# A nanobody against a DUF424 family protein

Our starting design is a nanobody that sits across a helical stretch of its target, a DUF424 family protein from Sulfolobaceae, with CDR3 reaching to a neighbouring strand. Nothing here is measured: every structure and every effect on binding is a model's prediction.

The target: MSSMWRSNTSETTMKVLLNIIRAQGMTLINICQEELLGKVFREGEIILDISEKFYGGESVELDYALSLIDEATVMSIVGNYAVEEAIRRGLVHKDSVINVAGIKFAQVYNV

The starting nanobody: EVQLLESGGGEVQPGGSLRLSCAASGFAFSDSTMHWYRQAPGKQREWVSTIQKSGDTVYASSVKGRFTISRDNAKNTLYLQMSSLRAEDTAVYYCAKFVKDKTDDRLYLYWGQGTLVTVKP

Computed backbone of the complex, before any changes:
Amino acid sequence: MSSMWRSNTSETTMKVLLNIIRAQGMTLINICQEELLGKVFREGEIILDISEKFYGGESVELDYALSLIDEATVMSIVGNYAVEEAIRRGLVHKDSVINVAGIKFAQVYNV
Amino acid sequence: EVQLLESGGGEVQPGGSLRLSCAASGFAFSDSTMHWYRQAPGKQREWVSTIQKSGDTVYASSVKGRFTISRDNAKNTLYLQMSSLRAEDTAVYYCAKFVKDKTDDRLYLYWGQGTLVTVKP
């Protein structure tokens, strides 16, 4: 585990994968719960593909990953706990959350 | 050019307090989200705290309740008030910001030289 885990603290300290992609002047910050990486969720014709190319990254505390919102053109968040925490922090409105086969996904746009 | 100059480190006893400062120049400080990181000997760099340009603050679980990040936009200065210091807080502390590199379209974490905090056993 990284040095960010300093003690036997509560399970509310969640780790996520953080991937930062810059292209054409845009900064894409992609966050997913670690156990979801590489999975595909399908509900009707809607597909949520949690590909390693977009979501593979460094394991960090969720609070750190969310703290990067000011750097993001788009922040994408995958996972029920991560999305709920983003809602609690006021980054994501609950009505903008997409649910695909029980998995929550949200995007935050900074224009 | 972005410049970040940390100061205020030193030796303290366990339970003691220190205030770190970071003098910033070469960018619009008030428009920037600022971070503190630390690196203990033989360890990987560790995030400590963030103050967003809105003024909202976030802390690593290991320091929450003991450290306070703040900023003075008039002085272009970032602060870290540390209290209830423990031996495991011994590290070089870095003030940092993300910088967007125009030449290769990459995002870099820029930090200064750091300031050493030693908590005596």

Numbering runs sequentially along each chain and follows no antibody scheme. The nanobody's framework residues Tyr37, Trp47 and Lys64 gather around the target's Asp63 and Tyr64. CDR1 and CDR2 meet the target's Asp70, and CDR2 also lies against Ser67 and Asp63. CDR3 covers the target's Leu68 and Glu71 and surrounds its Arg22.

Each design is made from the best so far, which we call the reference, and is compared with it.

## CDR3 and the helical face

We begin in CDR3 with p.Lys100Arg, and predicted affinity stands far below that of the reference. The binder's Lys100 rests against the target's Arg22, although both are positive. Arginine keeps that charge, yet the variant cannot be placed reliably, so the contacts offer no explanation. We keep lysine.

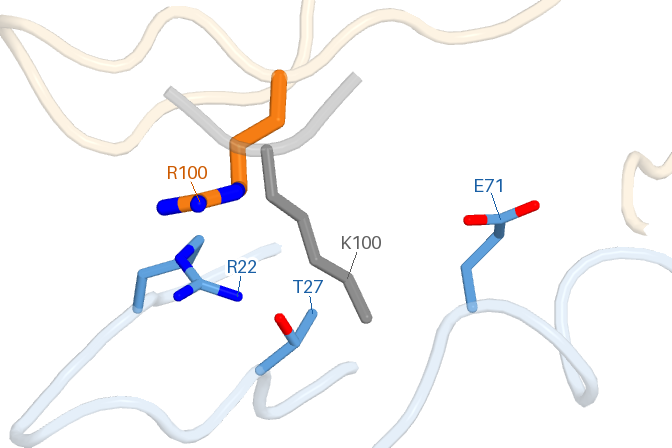
The p.Lys100Arg edit, with the old side chain in gray, the new one in orange, and target residues Arg22, Thr27 and Glu71 in blue. In every panel, a dashed line is a polar contact in that particular model; the discussion ignores those that don't recur across predictions.

The p.Phe98Asn variant's modelled grip on the target is much looser than before. Phe98, in CDR3, lays its ring against the target's Leu68 and Glu71. Asparagine is smaller and polar, probably a poor substitute for that hydrophobic surface, and no dependable complex emerges.

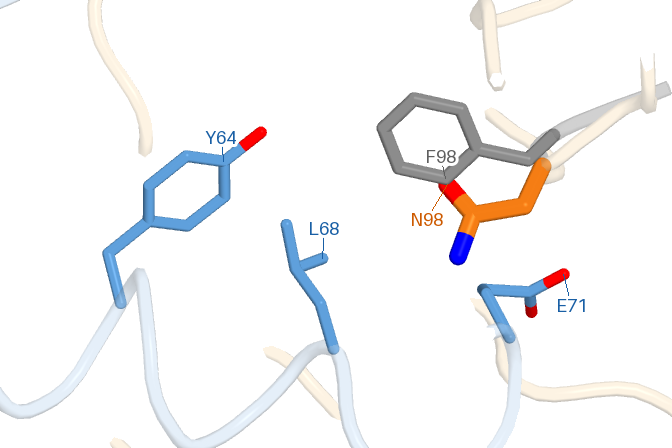
The p.Phe98Asn variant laid onto the reference pose, with target residues Tyr64, Leu68 and Glu71.

In CDR2, p.Val58Asn is predicted to render the nanobody far less potent at binding. Val58 leans on the target's Asp63, whereas with asparagine the binding mode is uncertain. The partner is charged, but compact nonpolar packing may be what counts here.

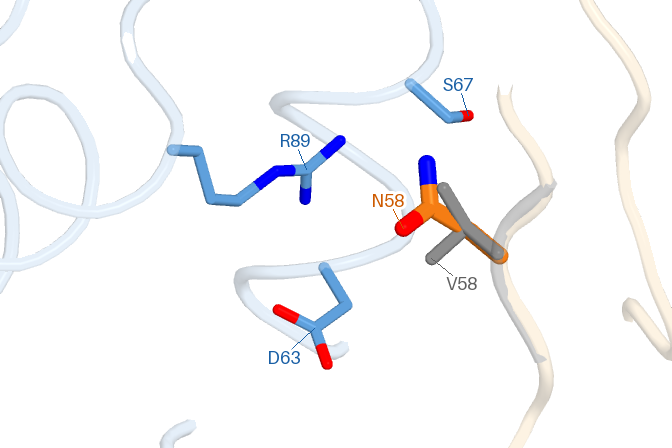
The p.Val58Asn variant laid onto the reference pose, with target residues Asp63, Ser67 and Arg89.

## CDR3 beside the target's Arg22

If we introduce p.Leu107His, the computed verdict is severe impairment. The binder's Leu107 lies against the target's Arg22, whose long side chain offers nonpolar surface as well as charge. Histidine gives no trustworthy placement, perhaps because a rigid polar ring fits that surface poorly.

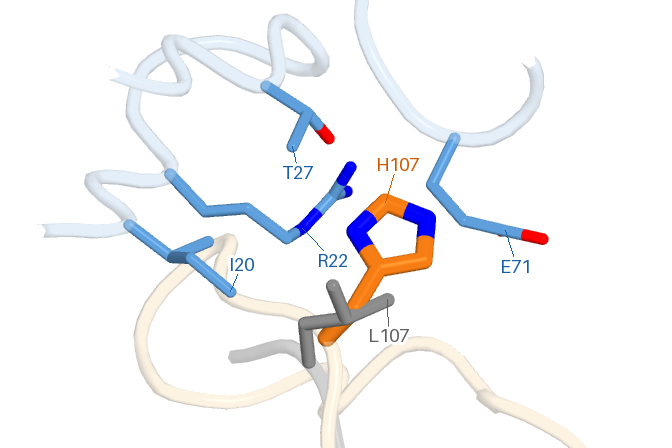
The p.Leu107His variant overlaid on the reference pose, with target residues Ile20, Arg22, Thr27 and Glu71.

Expected affinity after p.Leu107Glu falls far below the reference's. Glutamate could in principle pair with the target's Arg22, but no settled complex supports that. Losing leucine's packing may be costly, and the target's nearby Glu71 could repel the new charge.

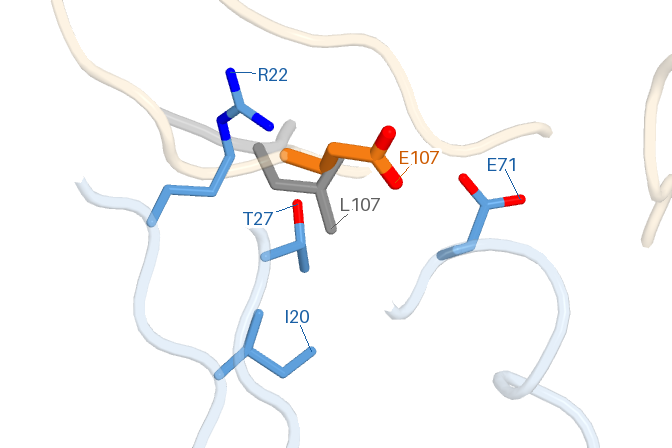
The p.Leu107Glu variant overlaid on the reference pose, with target residues Ile20, Arg22, Thr27 and Glu71.

With p.Leu107Tyr, the predicted grip is far looser. A large aromatic ring replaces the leucine beside the target's Arg22, and the nanobody's position becomes doubtful. Taken together, these replacements suggest a need for a moderately sized aliphatic side chain.

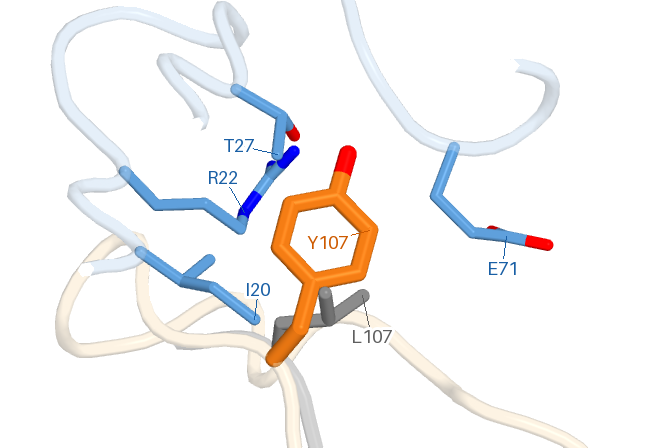
The p.Leu107Tyr variant overlaid on the reference pose, with target residues Ile20, Arg22, Thr27 and Glu71.

## Along the target from Ser67 to Glu71

The edit p.Lys53Tyr may, by prediction, leave the binder much less potent. Lys53, in CDR2, hydrogen-bonds through its backbone to the target's Asp70 and also rests against it. Tyrosine could offer the same backbone bond, yet yields no reliable complex, so the flexible, positive side chain probably matters beside this acid.

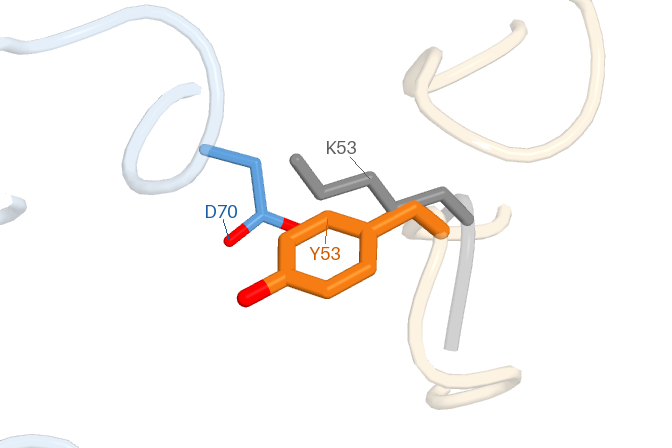
The p.Lys53Tyr edit, with target residue Asp70.

For p.Phe98Tyr, the modelled verdict is a large loss of binding. We add only a hydroxyl to the ring that covers the target's Leu68 and Glu71, and the docking is no longer convincing. Burying that polar group may be expensive, or there may be no room for it.

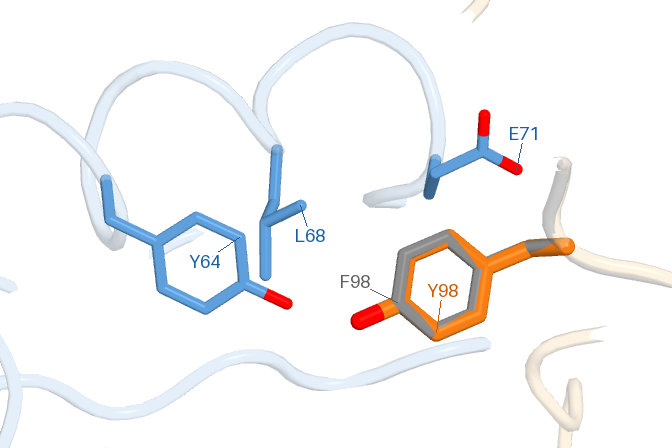
The p.Phe98Tyr variant laid onto the reference pose, with target residues Tyr64, Leu68 and Glu71.

After p.Thr33Lys, computed affinity stands far below that of the reference. Thr33, in CDR1, hydrogen-bonds to the target's Asp70. Lysine has the complementary charge but produces no clear binding mode; it is plausibly too long for a place where threonine already reaches.

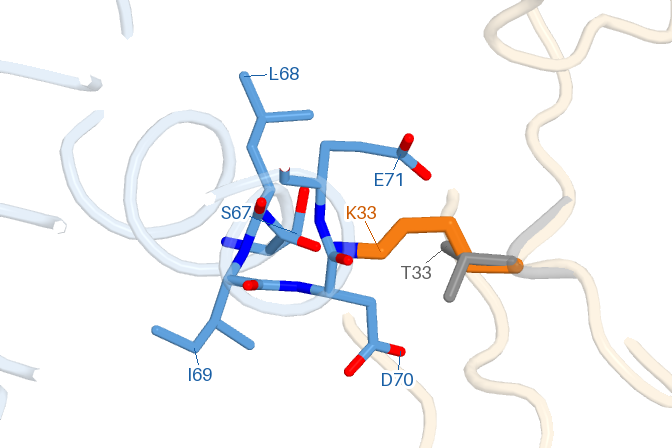
The p.Thr33Lys variant laid onto the reference pose, with target residues Ser67 through Glu71.

The p.Gln52His variant is predicted to hold the target much more loosely. Gln52, in CDR2, hydrogen-bonds to the backbone of the target's Ser67. Histidine leaves the complex unresolved, possibly because a ring cannot follow the path of a flexible chain. Our reference is still the starting design.

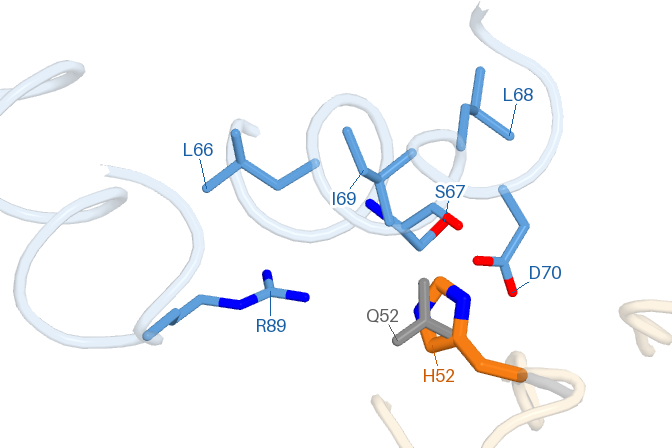
The p.Gln52His variant laid onto the reference pose, with target residues Leu66 through Asp70 and Arg89.

## The CDR loops in and around the interface

In CDR1, p.Phe29Ile is expected to make the nanobody more potent at binding. Neither phenylalanine nor isoleucine keeps a lasting contact with the target, so the contacts do not explain the gain. An effect on the loop's shape is one possibility. This design becomes the reference.

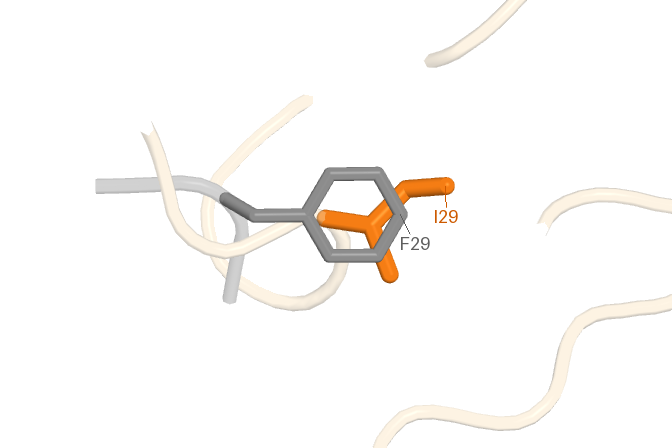
The p.Phe29Ile edit, with no target residue close enough to be drawn.

If we now add p.Gln52Met, the predicted verdict is essentially no change. In this reference Gln52 simply lies against the target's Ser67, and methionine does likewise. Similar length and flexibility seem sufficient, but with no gain we retain glutamine.

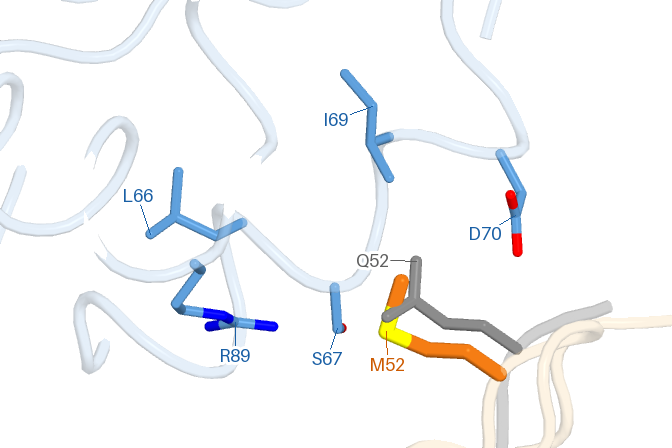
The p.Gln52Met edit, with target residues Leu66, Ser67, Ile69, Asp70 and Arg89.

Modelled affinity after p.Asp105Gly drops far below the reference's. Asp105, in CDR3, forms a salt bridge with the target's Arg22, touches Ala23 and hydrogen-bonds to the backbone of Gln24. Glycine gives no credible placement, probably because it removes the charge and loosens the loop.

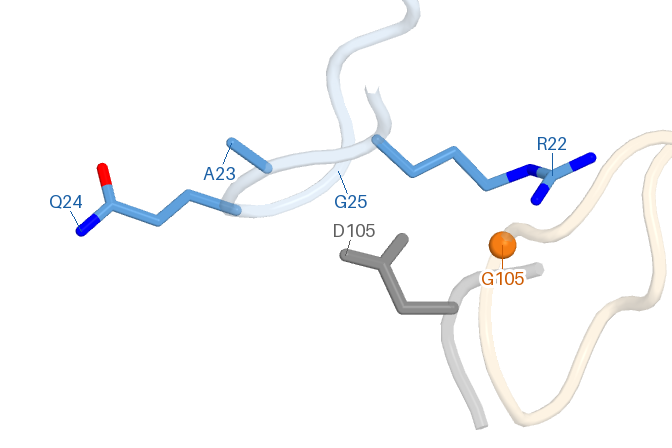
The p.Asp105Gly edit, with target residues Arg22, Ala23, Gln24 and Gly25.

Next door, p.Arg106Glu gives a tighter computed grip than before. Old and new side chains both only graze the target's Arg22, so no new bond accounts for this. Reversing the charge may make CDR3 more welcoming to that arginine at a distance. We carry Glu106 forward alongside Ile29.

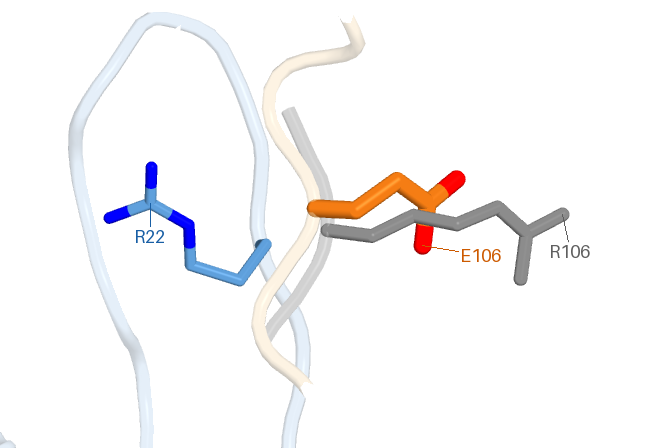
The p.Arg106Glu edit, with target residue Arg22.

Back in CDR2, p.Gln52Tyr is predicted to render the binder far less potent. Glutamine's contact with the target's Ser67 gives way to an ill-defined complex. As with histidine, a ring appears to fit badly against this part of the helix.

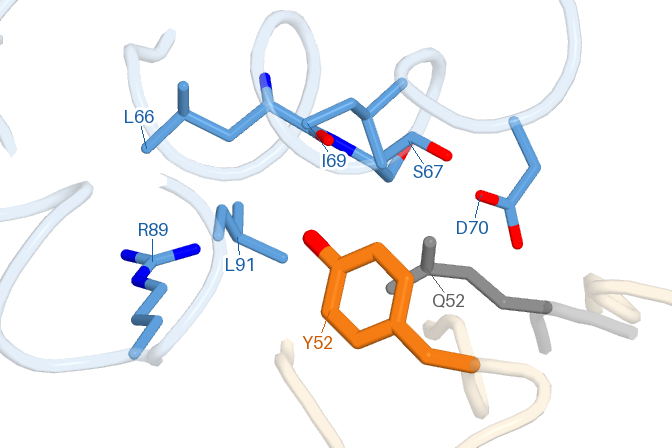
The p.Gln52Tyr edit, with target residues including Ser67, Asp70, Arg89 and Leu91.

When p.Gln52Met is introduced with Glu106 present, the computed verdict is about the same binding. Methionine preserves the contact with the target's Ser67. Elsewhere the binder's Ser61 gains a hydrogen bond to the target's Thr13, without evident benefit, and glutamine stays.

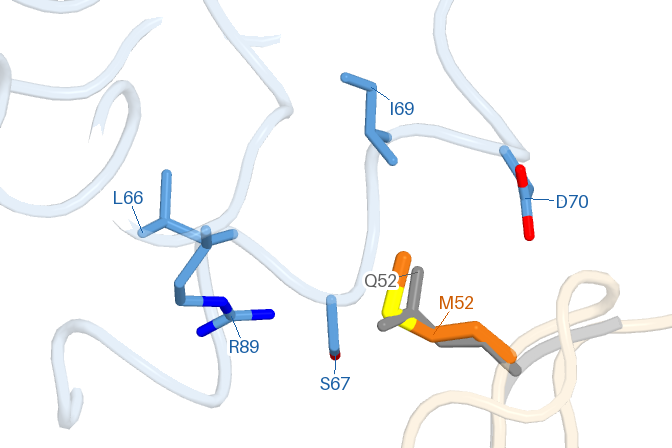
The p.Gln52Met edit, with target residues Leu66, Ser67, Ile69, Asp70 and Arg89.

## CDR3 between strand and helix

We return to p.Lys100Arg, and predicted affinity now stands above that of the reference. Lysine presses against the target's Arg22; arginine no longer does, though the like charges remain close. That hardly explains the gain. The same edit fares very badly in the starting design, so its effect appears to depend on Ile29, Glu106 or both. Arg100 joins the reference.

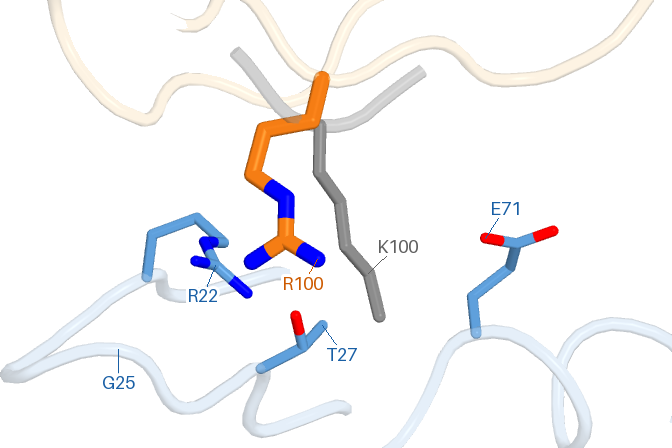
The p.Lys100Arg edit, with target residues Arg22, Gly25, Thr27 and Glu71.

The p.Phe98Leu variant's expected grip is looser than before. Leucine still meets the target's Glu71 but loses Leu68, and the hydrogen bond from the binder's Thr33 to the target's Asp70 also disappears. Hydrophobicity without the ring's reach seems insufficient, so phenylalanine stays.

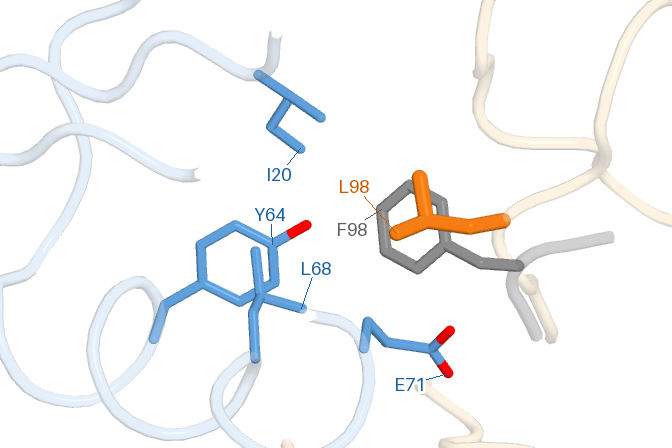
The p.Phe98Leu edit, with target residues Ile20, Tyr64, Leu68 and Glu71.

On this reference, p.Asp105Gly is modelled to make the nanobody less potent at binding. Aspartate's salt bridge and backbone hydrogen bond to the target's Arg22 dwindle to a glancing touch. The rest of CDR3 adjusts: Arg100 leaves the target's Arg22 and hydrogen-bonds to its Thr27, while Glu106 settles against the target's Arg22 and Leu107 against its Glu71. These contacts apparently fail to make up the loss, and we keep aspartate.

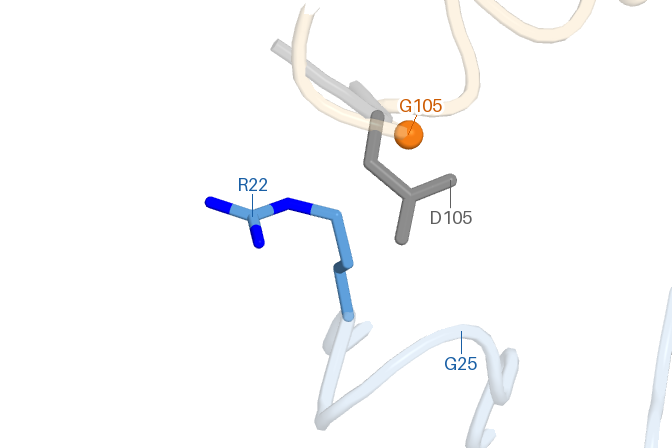
The p.Asp105Gly edit, with target residues Arg22 and Gly25.

## The whole interface

The best design overall carries p.Phe29Ile/p.Lys100Arg/p.Arg106Glu. It is predicted to bind far better than the start, and its interface is modelled with confidence.

Its sequence: EVQLLESGGGEVQPGGSLRLSCAASGFAISDSTMHWYRQAPGKQREWVSTIQKSGDTVYASSVKGRFTISRDNAKNTLYLQMSSLRAEDTAVYYCAKFVRDKTDDELYLYWGQGTLVTVKP

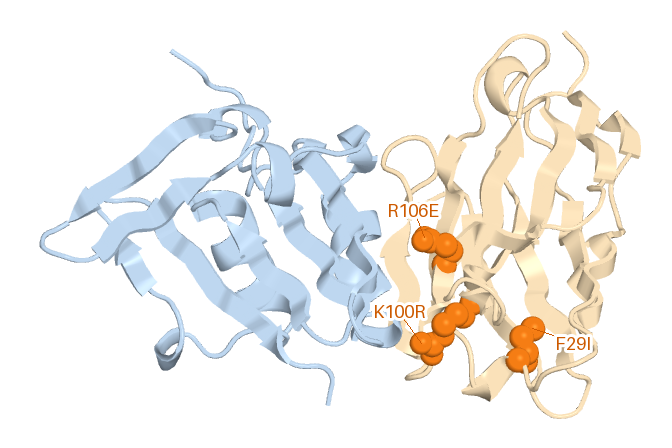
The final complex, with the target in pale blue, the binder in pale orange and the side chains changed by p.Phe29Ile/p.Lys100Arg/p.Arg106Glu as orange spheres.

So what does this target want? Along its helix, the predictions favor phenylalanine at binder position 98, over Leu68 and Glu71. They favor a short hydrogen-bonding threonine at 33 and lysine at 53 beside the target's Asp70, a compact valine at 58 on its Asp63, and flexible glutamine or methionine at 52 against its Ser67. The binder's Tyr37, Trp47, Ser61 and Lys64 supply framework contacts, though no edit tests them.

Around the target's Arg22, the predictions favor aspartate at binder position 105 for the salt bridge and leucine at 107 for packing. They also prefer isoleucine at 29 and glutamate at 106, despite little or no direct contact, and arginine at 100 once those two are present.

They argue against rings at 52, polar or aromatic replacements at 107, smaller or more polar residues at 98, and glycine at 105. And as lysine at 33 and glutamate at 107 suggest, an opposite charge is a poor trade for a side chain that already fits.